# Side-chain swaps in a nanobody against a FeoB helical domain protein

The target was the FeoB cytosolic helical domain-containing protein from Methanothrix.

Target sequence: MPFIPAAASCGVLRLKINKVEEVIKECTALNGKYPKRWLAIKMLEGDERVMEQTRADLSSSQLAKILCIIKAGEAAIK

Starting nanobody, numbered sequentially along the chain: QVQLQESGGGLVQAGGSLRLSCAASGNEFFDVRFGWYRQAPGKEREFVAAILGGVRTNYADSVKGRFTISRDNAKNTVYLQMNSLKPEDTAVYYCASNWNLYWGQGTQVTVSS

This is the structural model for those sequences.
């Protein structure tokens, strides 16, 4: 799991998903393009196709917020 | 302030090899994702390779089997090993951190026939 460590609790993962979802809600360019919770999970996984497809719709500030969430506490899942 | 510095470019004959380096300073997200991109004259910049979390790699179809991306976390450096080079690999190569949050200045690779 590249961004959420194997020892991460279900509660920690849920908090990270919720935080990324809040960043996605702030991003009007993504509105209506993806199910928000699904997208949050994919971003936490570091899914290259999803990240490449959405990069242009994210500001650098929004991406930095997502990176902070990925790094917070323990490392990523998979 | 994140700074990315590429090195290792140059002139090489077709069939030869080069190793590019990208030294990252100030990048608190170094261990998340890095990518290499290239831009040939008159063409759009294109994806070459990415490394995610130090273990998962993705490559453009045109370079699979010839190029290898790797990372040395102790040195905050990402590498691109380029083997079996072809004239069509001629381009300016850029490293980019974290899904293109930061870009390097680029290094020229020229492959002669």
């Amino acid at each position: 799991m590249p961004f959420i460590p194997a020892a991460a609790s279900c509660g920690v993962l849920r908090l990270k998903i919720n935080k990324v979802e809040e960043v996605i809600k702030e991003c009007t360019a993504l509105n209506g393009k993806y199910p928000k919770r699904w997208l949050a999970i994919k971003m936490l996984e570091g899914d290259e196709r999803v990240m490449e497809q959405t990069r242009a719709d994210l500001s650098s500030s929004q991406l930095a917020k997502i990176l902070c969430i990925i790094k917070a506490g323990e490392a990523a899942i998979k | 302030q994140v700074q990315l510095q590429e090195s290792g470019g140059g002139l090489v004959q077709a069939g030869g090899s080069l190793r590019l380096s990208c030294a990252a300073s100030g990048n608190e997200f170094f261990d998340v994702r890095f990518g290499w991109y290239r831009q040939a004259p008159g063409k759009e910049r294109e994806f070459v390779a990415a490394i995610l979390g130090g273990v998962r790699t993705n490559y453009a179809d045109s370079v699979k089997g010839r190029f290898t991306i790797s990372r040395d976390n102790a040195k905050n450096t990402v590498y691109l090993q380029m083997n079996s080079l072809k004239p069509e690999d001629t381009a300016v190569y850029y490293c980019a951190s974290n899904w293109n949050l930061y870009w390097g200045q680029g290094t020229q690779v020229t492959v002669s026939s």

All structures and binding effects described here, however plausible, were predicted rather than measured.

## 1. E28->D/R56->N/L101->Q

Predicted binding was sharply reduced by E28->D/R56->N/L101->Q, so the starting design remained the parent, the best design so far. In the parent, binder R56 hydrogen-bonded to the backbone of target E45, binder L101 lay against target S60 and L63, and binder E28 had no steady partner. Shorter asparagine may have lacked the reach, and polar glutamine may have suited a leucine neighbour poorly. The variant had no reliable pose, however, and no single swap could be blamed.

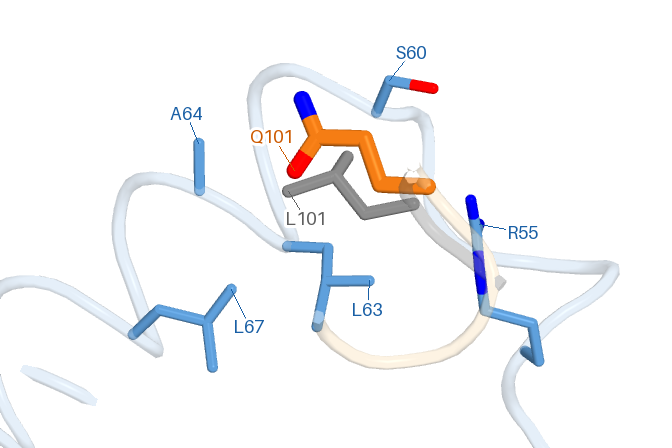
L101->Q overlaid on the parent's pose near target S60, L63 and A64, with the old side chain gray, the new one orange and target residues blue. Dashes in these pictures mark polar contacts in a single prediction; only those that persist from model to model count as bonds in the text.

## 2. L52->Y

The CDR2 swap L52->Y weakened the modelled interaction. Binder L52 had rested on target F3 and G46, a loop surface formed by an aromatic ring and a residue without a side chain. Tyrosine might have been too bulky there, although its contacts could not be assigned with confidence.

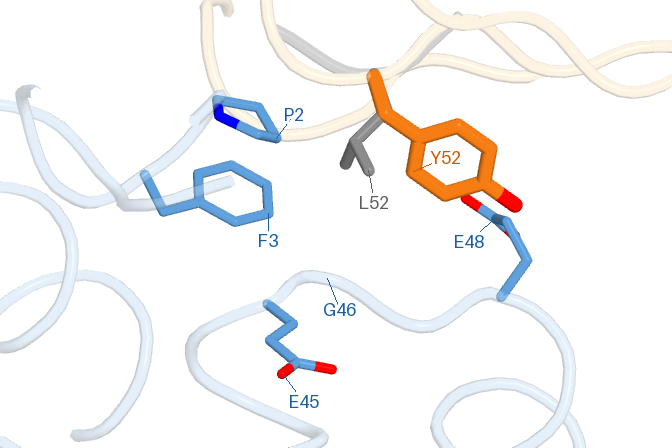
L52->Y overlaid on the parent's pose near target F3, G46 and E48.

## 3. L52->M

With L52->M, the nanobody was predicted to bind more weakly than the parent. Methionine kept the position hydrophobic, but its placement against target F3 and G46 was uncertain. Since both a ring and a flexible chain fell short, leucine's compact, branched shape probably mattered.

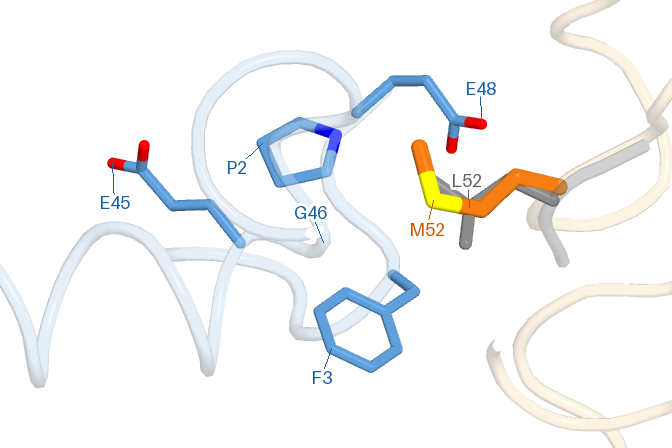
L52->M beside target F3, G46 and E48.

## 4. R33->H/R56->L/N58->A

The variant R33->H/R56->L/N58->A badly underperformed in silico. Binder R33, in CDR1, had formed salt bridges with target E48 and E52, which a shorter, mostly neutral histidine would struggle to replace. The CDR2 swaps removed the arginine that bonded to the target E45 backbone and an asparagine that only grazed target E48. Losing polar partners for this acidic patch was a plausible cause, but no dependable pose confirmed it.

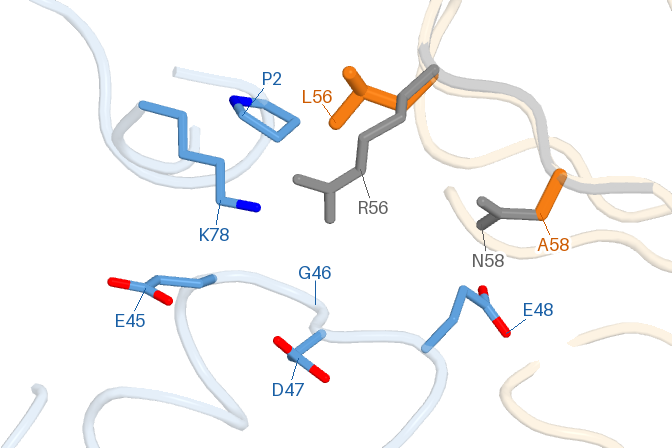
R56->L/N58->A overlaid on the parent's pose near target E45, G46 and E48.

## 5. F30->S

The modelled interaction got weaker with F30->S in CDR1. Binder F30 had no persistent target contact in this parent, and the variant could not be placed reliably, so the contacts did not explain the loss. The ring may have helped to shape its own loop.

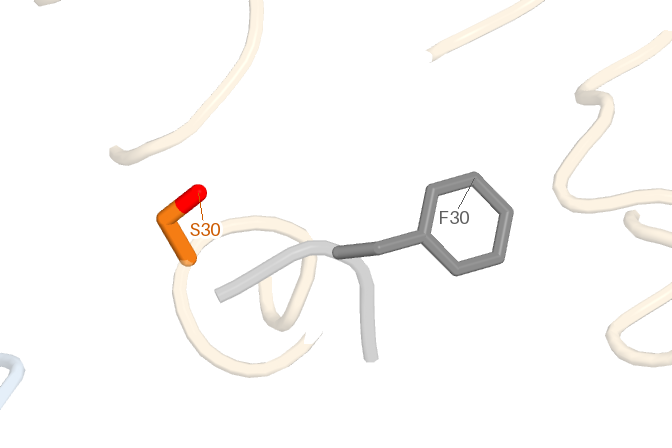
F30->S overlaid on the parent's pose, with no target residue close enough to draw.

## 6. R56->E

R56->E greatly reduced predicted binding. Arginine can donate hydrogen bonds to backbone carbonyls, as it presumably did at target E45, whereas a charged glutamate side chain cannot. The swap would also bring negative charge toward target E45, D47 and E48. Repulsion was a reasonable inference, though the new geometry was unresolved.

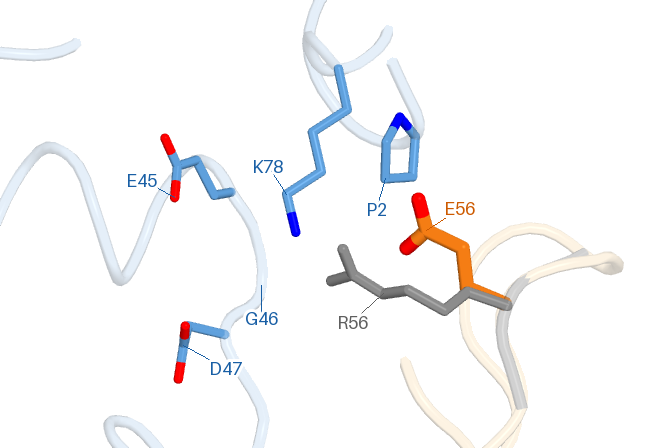
R56->E overlaid on the parent's pose near target E45, G46 and D47.

## 7. V32->I/R33->S/L52->Y

Combining V32->I/R33->S/L52->Y gave a variant predicted to bind far more weakly. Binder V32 had sat against target F3, L67 and K71, and no trustworthy pose showed how isoleucine fitted. Serine could not reproduce the salt bridges of binder R33, and L52->Y had already been unfavorable alone. Either could have masked the effect of V32->I.

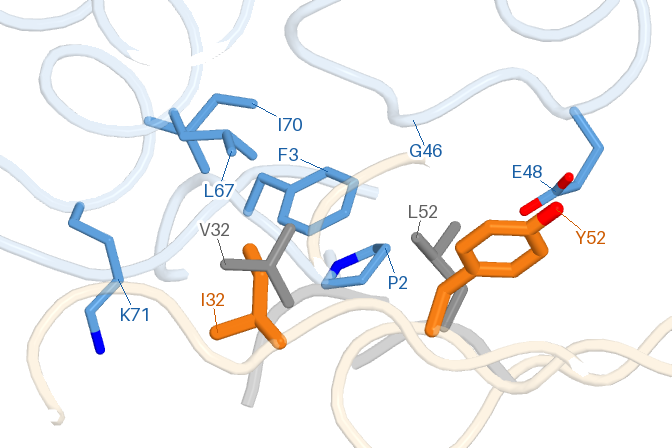
V32->I/L52->Y overlaid on the parent's pose near target F3, G46, L67 and I70.

## 8. W99->N

Predicted binding fell steeply with the CDR3 swap W99->N. Binder W99 had packed against target F3, G46, E48, M51 and L67, hydrogen-bonded to E48, and made a backbone hydrogen bond with target R55. Asparagine can form hydrogen bonds but cannot cover the surface of an indole ring. Lost packing was the likely cause, although the variant's binding mode remained uncertain.

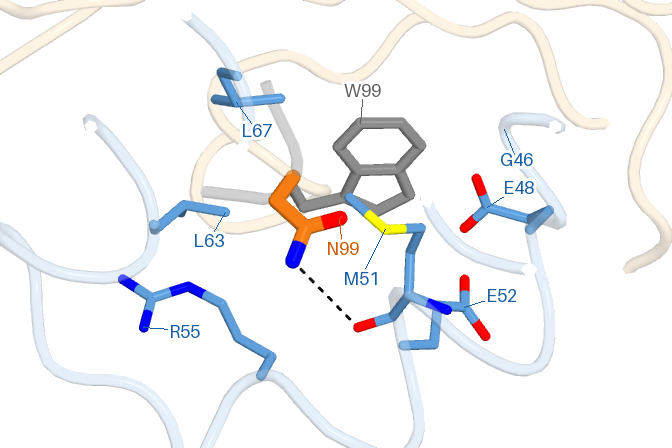
W99->N among target G46, E48, M51, R55 and L67.

## 9. F29->W/D31->E/L101->M

The variant F29->W/D31->E/L101->M underperformed the parent in silico. Binder F29 had leaned on target L67 and C68, binder D31 had formed a salt bridge with target K71, and binder L101 had met target S60 and L63. Each swap kept the chemical class while adding length or bulk, which may have disturbed the fit. Without a credible pose or single swaps, their effects could not be separated.

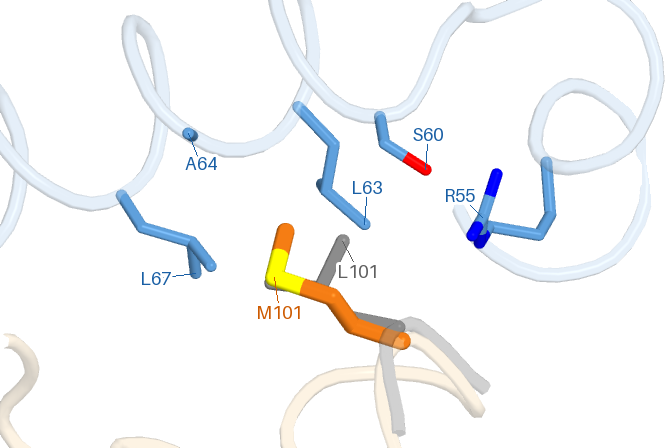
L101->M beside target S60, L63 and A64.

## 10. D31->Y

D31->Y in CDR1 reduced predicted binding. Aspartate had offered a negative charge to target K71, and neutral tyrosine could not form that salt bridge. This may account for the loss, but where the ring settled was unclear.

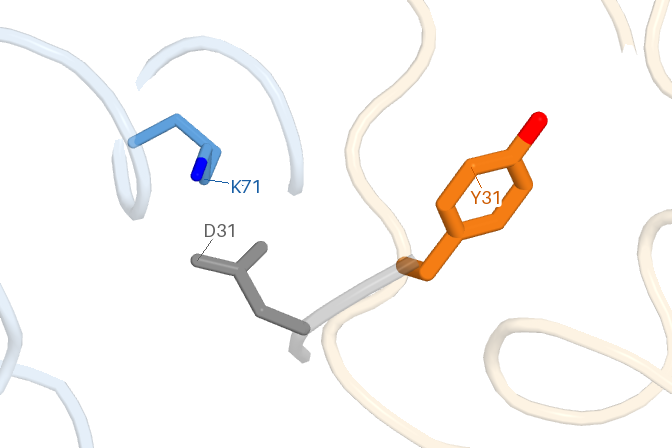
D31->Y overlaid on the parent's pose near target K71.

## 11. R56->G

The R56->G variant was predicted to bind more weakly, leaving the starting design as parent. Glycine had no side chain to reach the target E45 backbone, and no firm pose emerged. The penalty was smaller than with glutamate, consistent with one cost for removing arginine and another for placing an acid near an acidic surface.

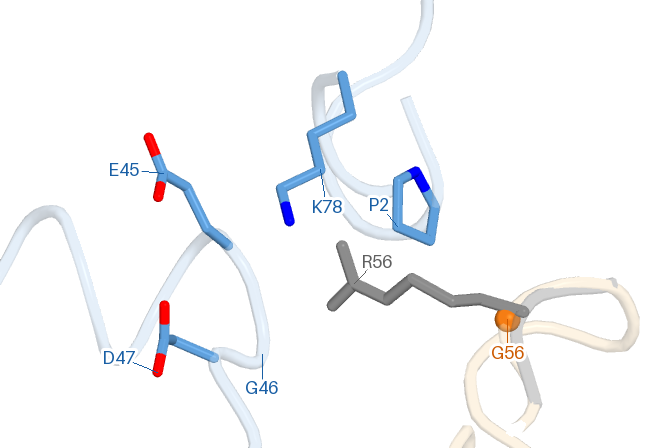
R56->G overlaid on the parent's pose near target E45, G46 and D47.

## 12. E28->I/V32->I/N100->G

Predicted binding improved with E28->I/V32->I/N100->G, and all three swaps were carried forward in the new parent. Binder I32 kept valine's contacts with target F3, L67 and K71 and also reached I70, as might be expected from an extra carbon facing a largely hydrophobic patch. In CDR3, N100 had only brushed target R55, whereas G100 made a backbone hydrogen bond to it, perhaps because glycine let the loop adjust. Binder position 28 had no steady contact before or after.

Elsewhere, framework Y37 gained packing against target E52, while binder D31 lost its salt bridge to target K71. The new contacts at positions 32 and 100 were plausible contributors, but neither swap was isolated.

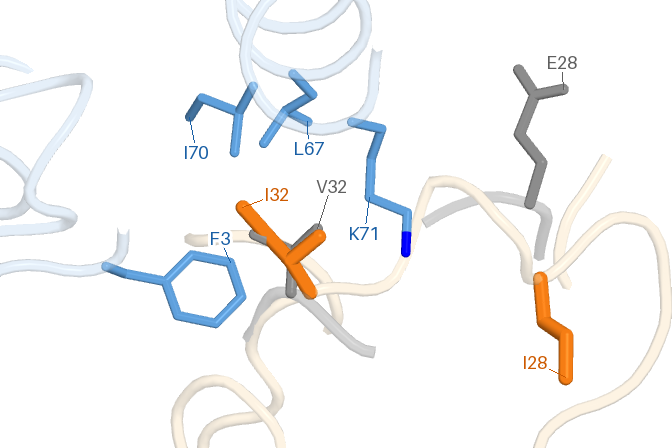
E28->I/V32->I with target F3, L67, I70 and K71.

## 13. F30->S/V55->G/T57->L

Against the new parent, F30->S/V55->G/T57->L made the modelled interaction much weaker. Binder F30 now rested on target C68, a contact that small, polar serine would be unlikely to keep. Binder V55 and T57, both in CDR2, had no stable target partners. The variant could not be positioned with confidence, and the share of each swap was unclear.

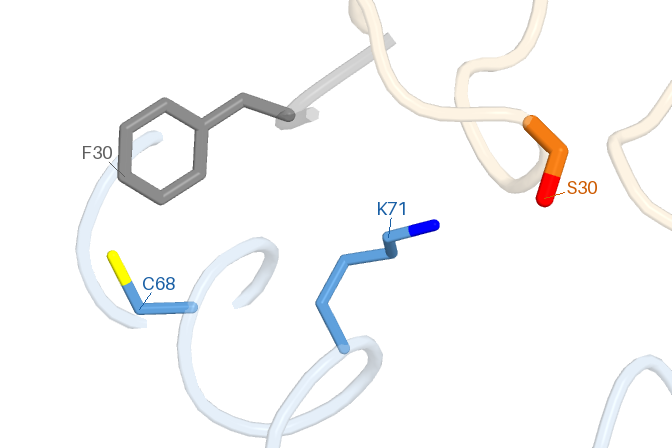
F30->S overlaid on the parent's pose near target C68 and K71.

## 14. F30->S/G53->R/G100->N

Predicted binding was reduced by F30->S/G53->R/G100->N. Binder S30 lost the contact with target C68, and restoring N100 gave up the backbone hydrogen bond to target R55. In CDR2, where G53 had made no steady contact, arginine formed a salt bridge with target E74 but came close to the like charge of target K71.

Binder F29 regained packing on target L67 and C68, and binder D31 recovered its salt bridge. However, binder I32 and Y37 lost their packing on target I70 and E52, respectively. An added salt bridge thus did not guarantee a net gain.

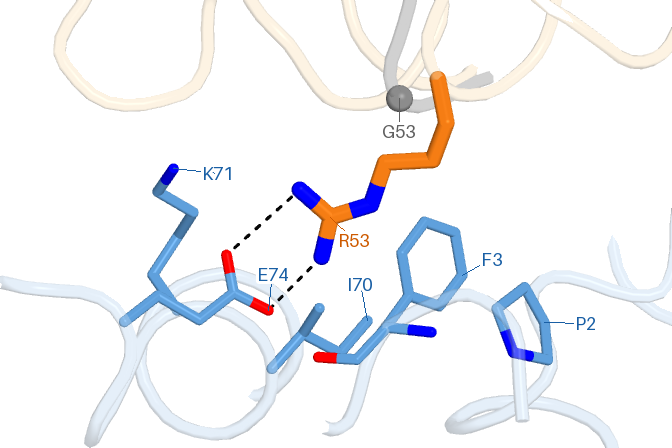
G53->R near target F3, K71 and E74.

## 15. T57->L

T57->L alone left predicted binding essentially unchanged, and the parent was kept. Neither threonine nor leucine engaged the target steadily from this CDR2 position. That tolerance suggested this swap was not the main problem in variant 13.

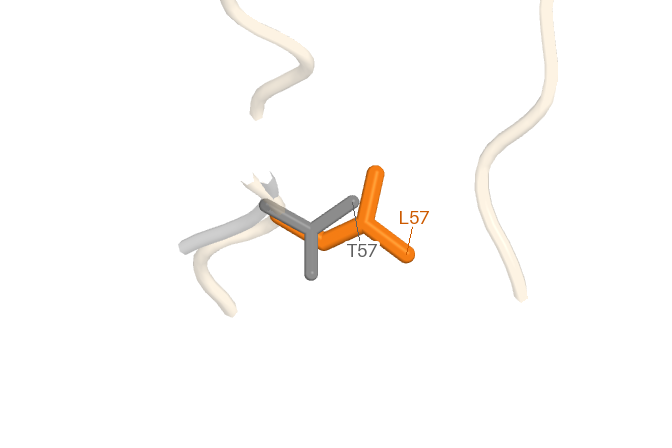
T57->L, with no target residue close enough to draw.

## 16. V55->G

On its own, V55->G underperformed in silico. Neither residue at binder position 55 made a lasting target contact, so the interface offered no explanation. Glycine may have loosened the loop carrying binder L52 and R56, and may also have contributed to the loss in variant 13.

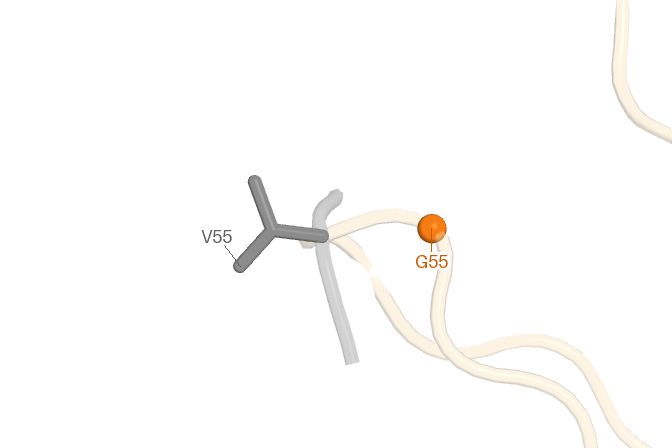
V55->G, with no target residue near enough to show.

## 17. R33->M

The nanobody was predicted to bind far more weakly with R33->M. Methionine retained a long, flexible chain but lacked the charge that had paired with target E48 and E52. Although its pose was unreliable, this single swap pointed to the importance of those salt bridges, in agreement with the histidine and serine combinations.

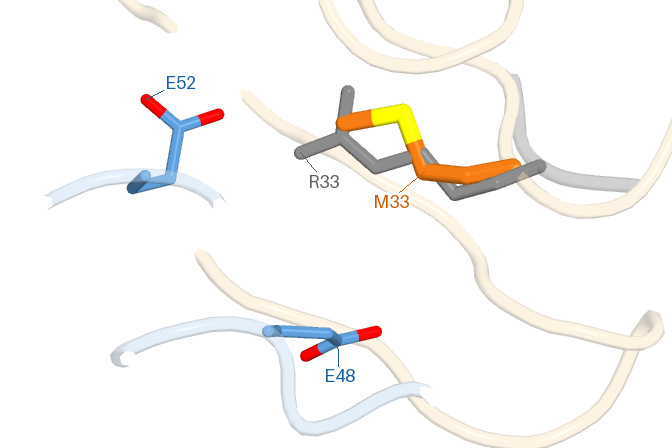
R33->M beside target E48 and E52.

## 18. F34->M

F34->M greatly improved predicted binding and was carried forward. Neither phenylalanine nor methionine at this CDR1 position touched the target steadily, but nearby contacts shifted. Binder F29 regained its packing on target L67 and C68, binder D31 recovered its salt bridge to target K71, and binder F30 left target C68.

The effect was probably indirect, with the more flexible methionine altering how CDR1 sat on the nanobody. Variant 14 had recovered the same contacts, but here those of binder I32, Y37 and G100 were also preserved.

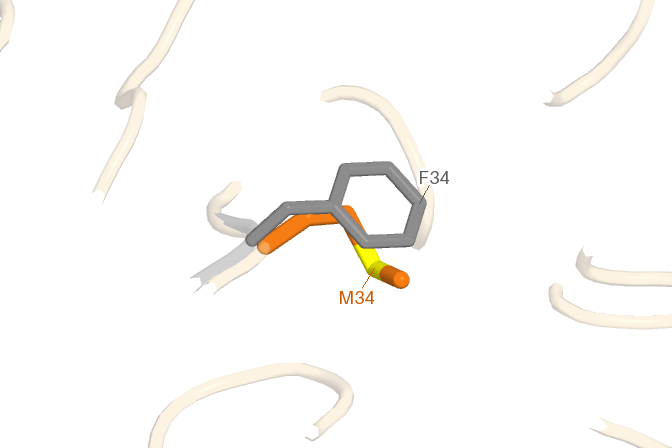
F34->M, with no target residue close enough to draw.

## What the target wants from a binder

The best design overall carried E28->I/V32->I/F34->M/N100->G. It was predicted to bind far more tightly than the start, with moderate confidence in its modelled interface.

Final sequence: QVQLQESGGGLVQAGGSLRLSCAASGNIFFDIRMGWYRQAPGKEREFVAAILGGVRTNYADSVKGRFTISRDNAKNTVYLQMNSLKPEDTAVYYCASNWGLYWGQGTQVTVSS

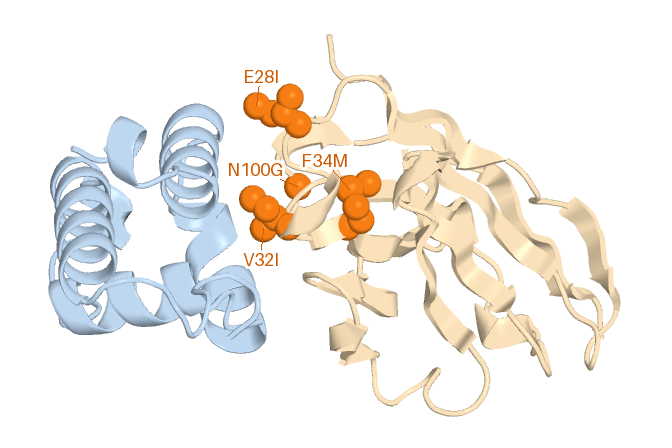
The final complex, with the target pale blue, the binder pale orange and side chains that differ from the start as orange spheres.

The predictions favored a large aromatic at binder W99, covering target F3, G46, E48 and M51. Around it they favored fitted hydrophobic side chains: binder I32 against target F3, L67 and I70, binder L52 against target F3 and G46, and binder F29 and L101 along the helical surface from target S60 to K71. Positions 29, 32 and 101 were varied only in combinations, so their preferences were less certain.

Charge complementarity was also favored, with binder R33 facing target E48 and E52, binder R56 reaching the backbone of target E45 and G46, and binder D31 facing target K71. Binder Y37 and G100 added hydrogen bonds to target E52 and R55, while methionine at binder position 34 appeared to help indirectly.

The predictions argued against replacing either arginine, especially with an acid at binder position 56, and against exchanging W99 for a small polar residue, D31 for tyrosine, or L52 for a longer or bulkier side chain. They also disfavored trimming binder F30 or V55, even where these made no steady contact with the target.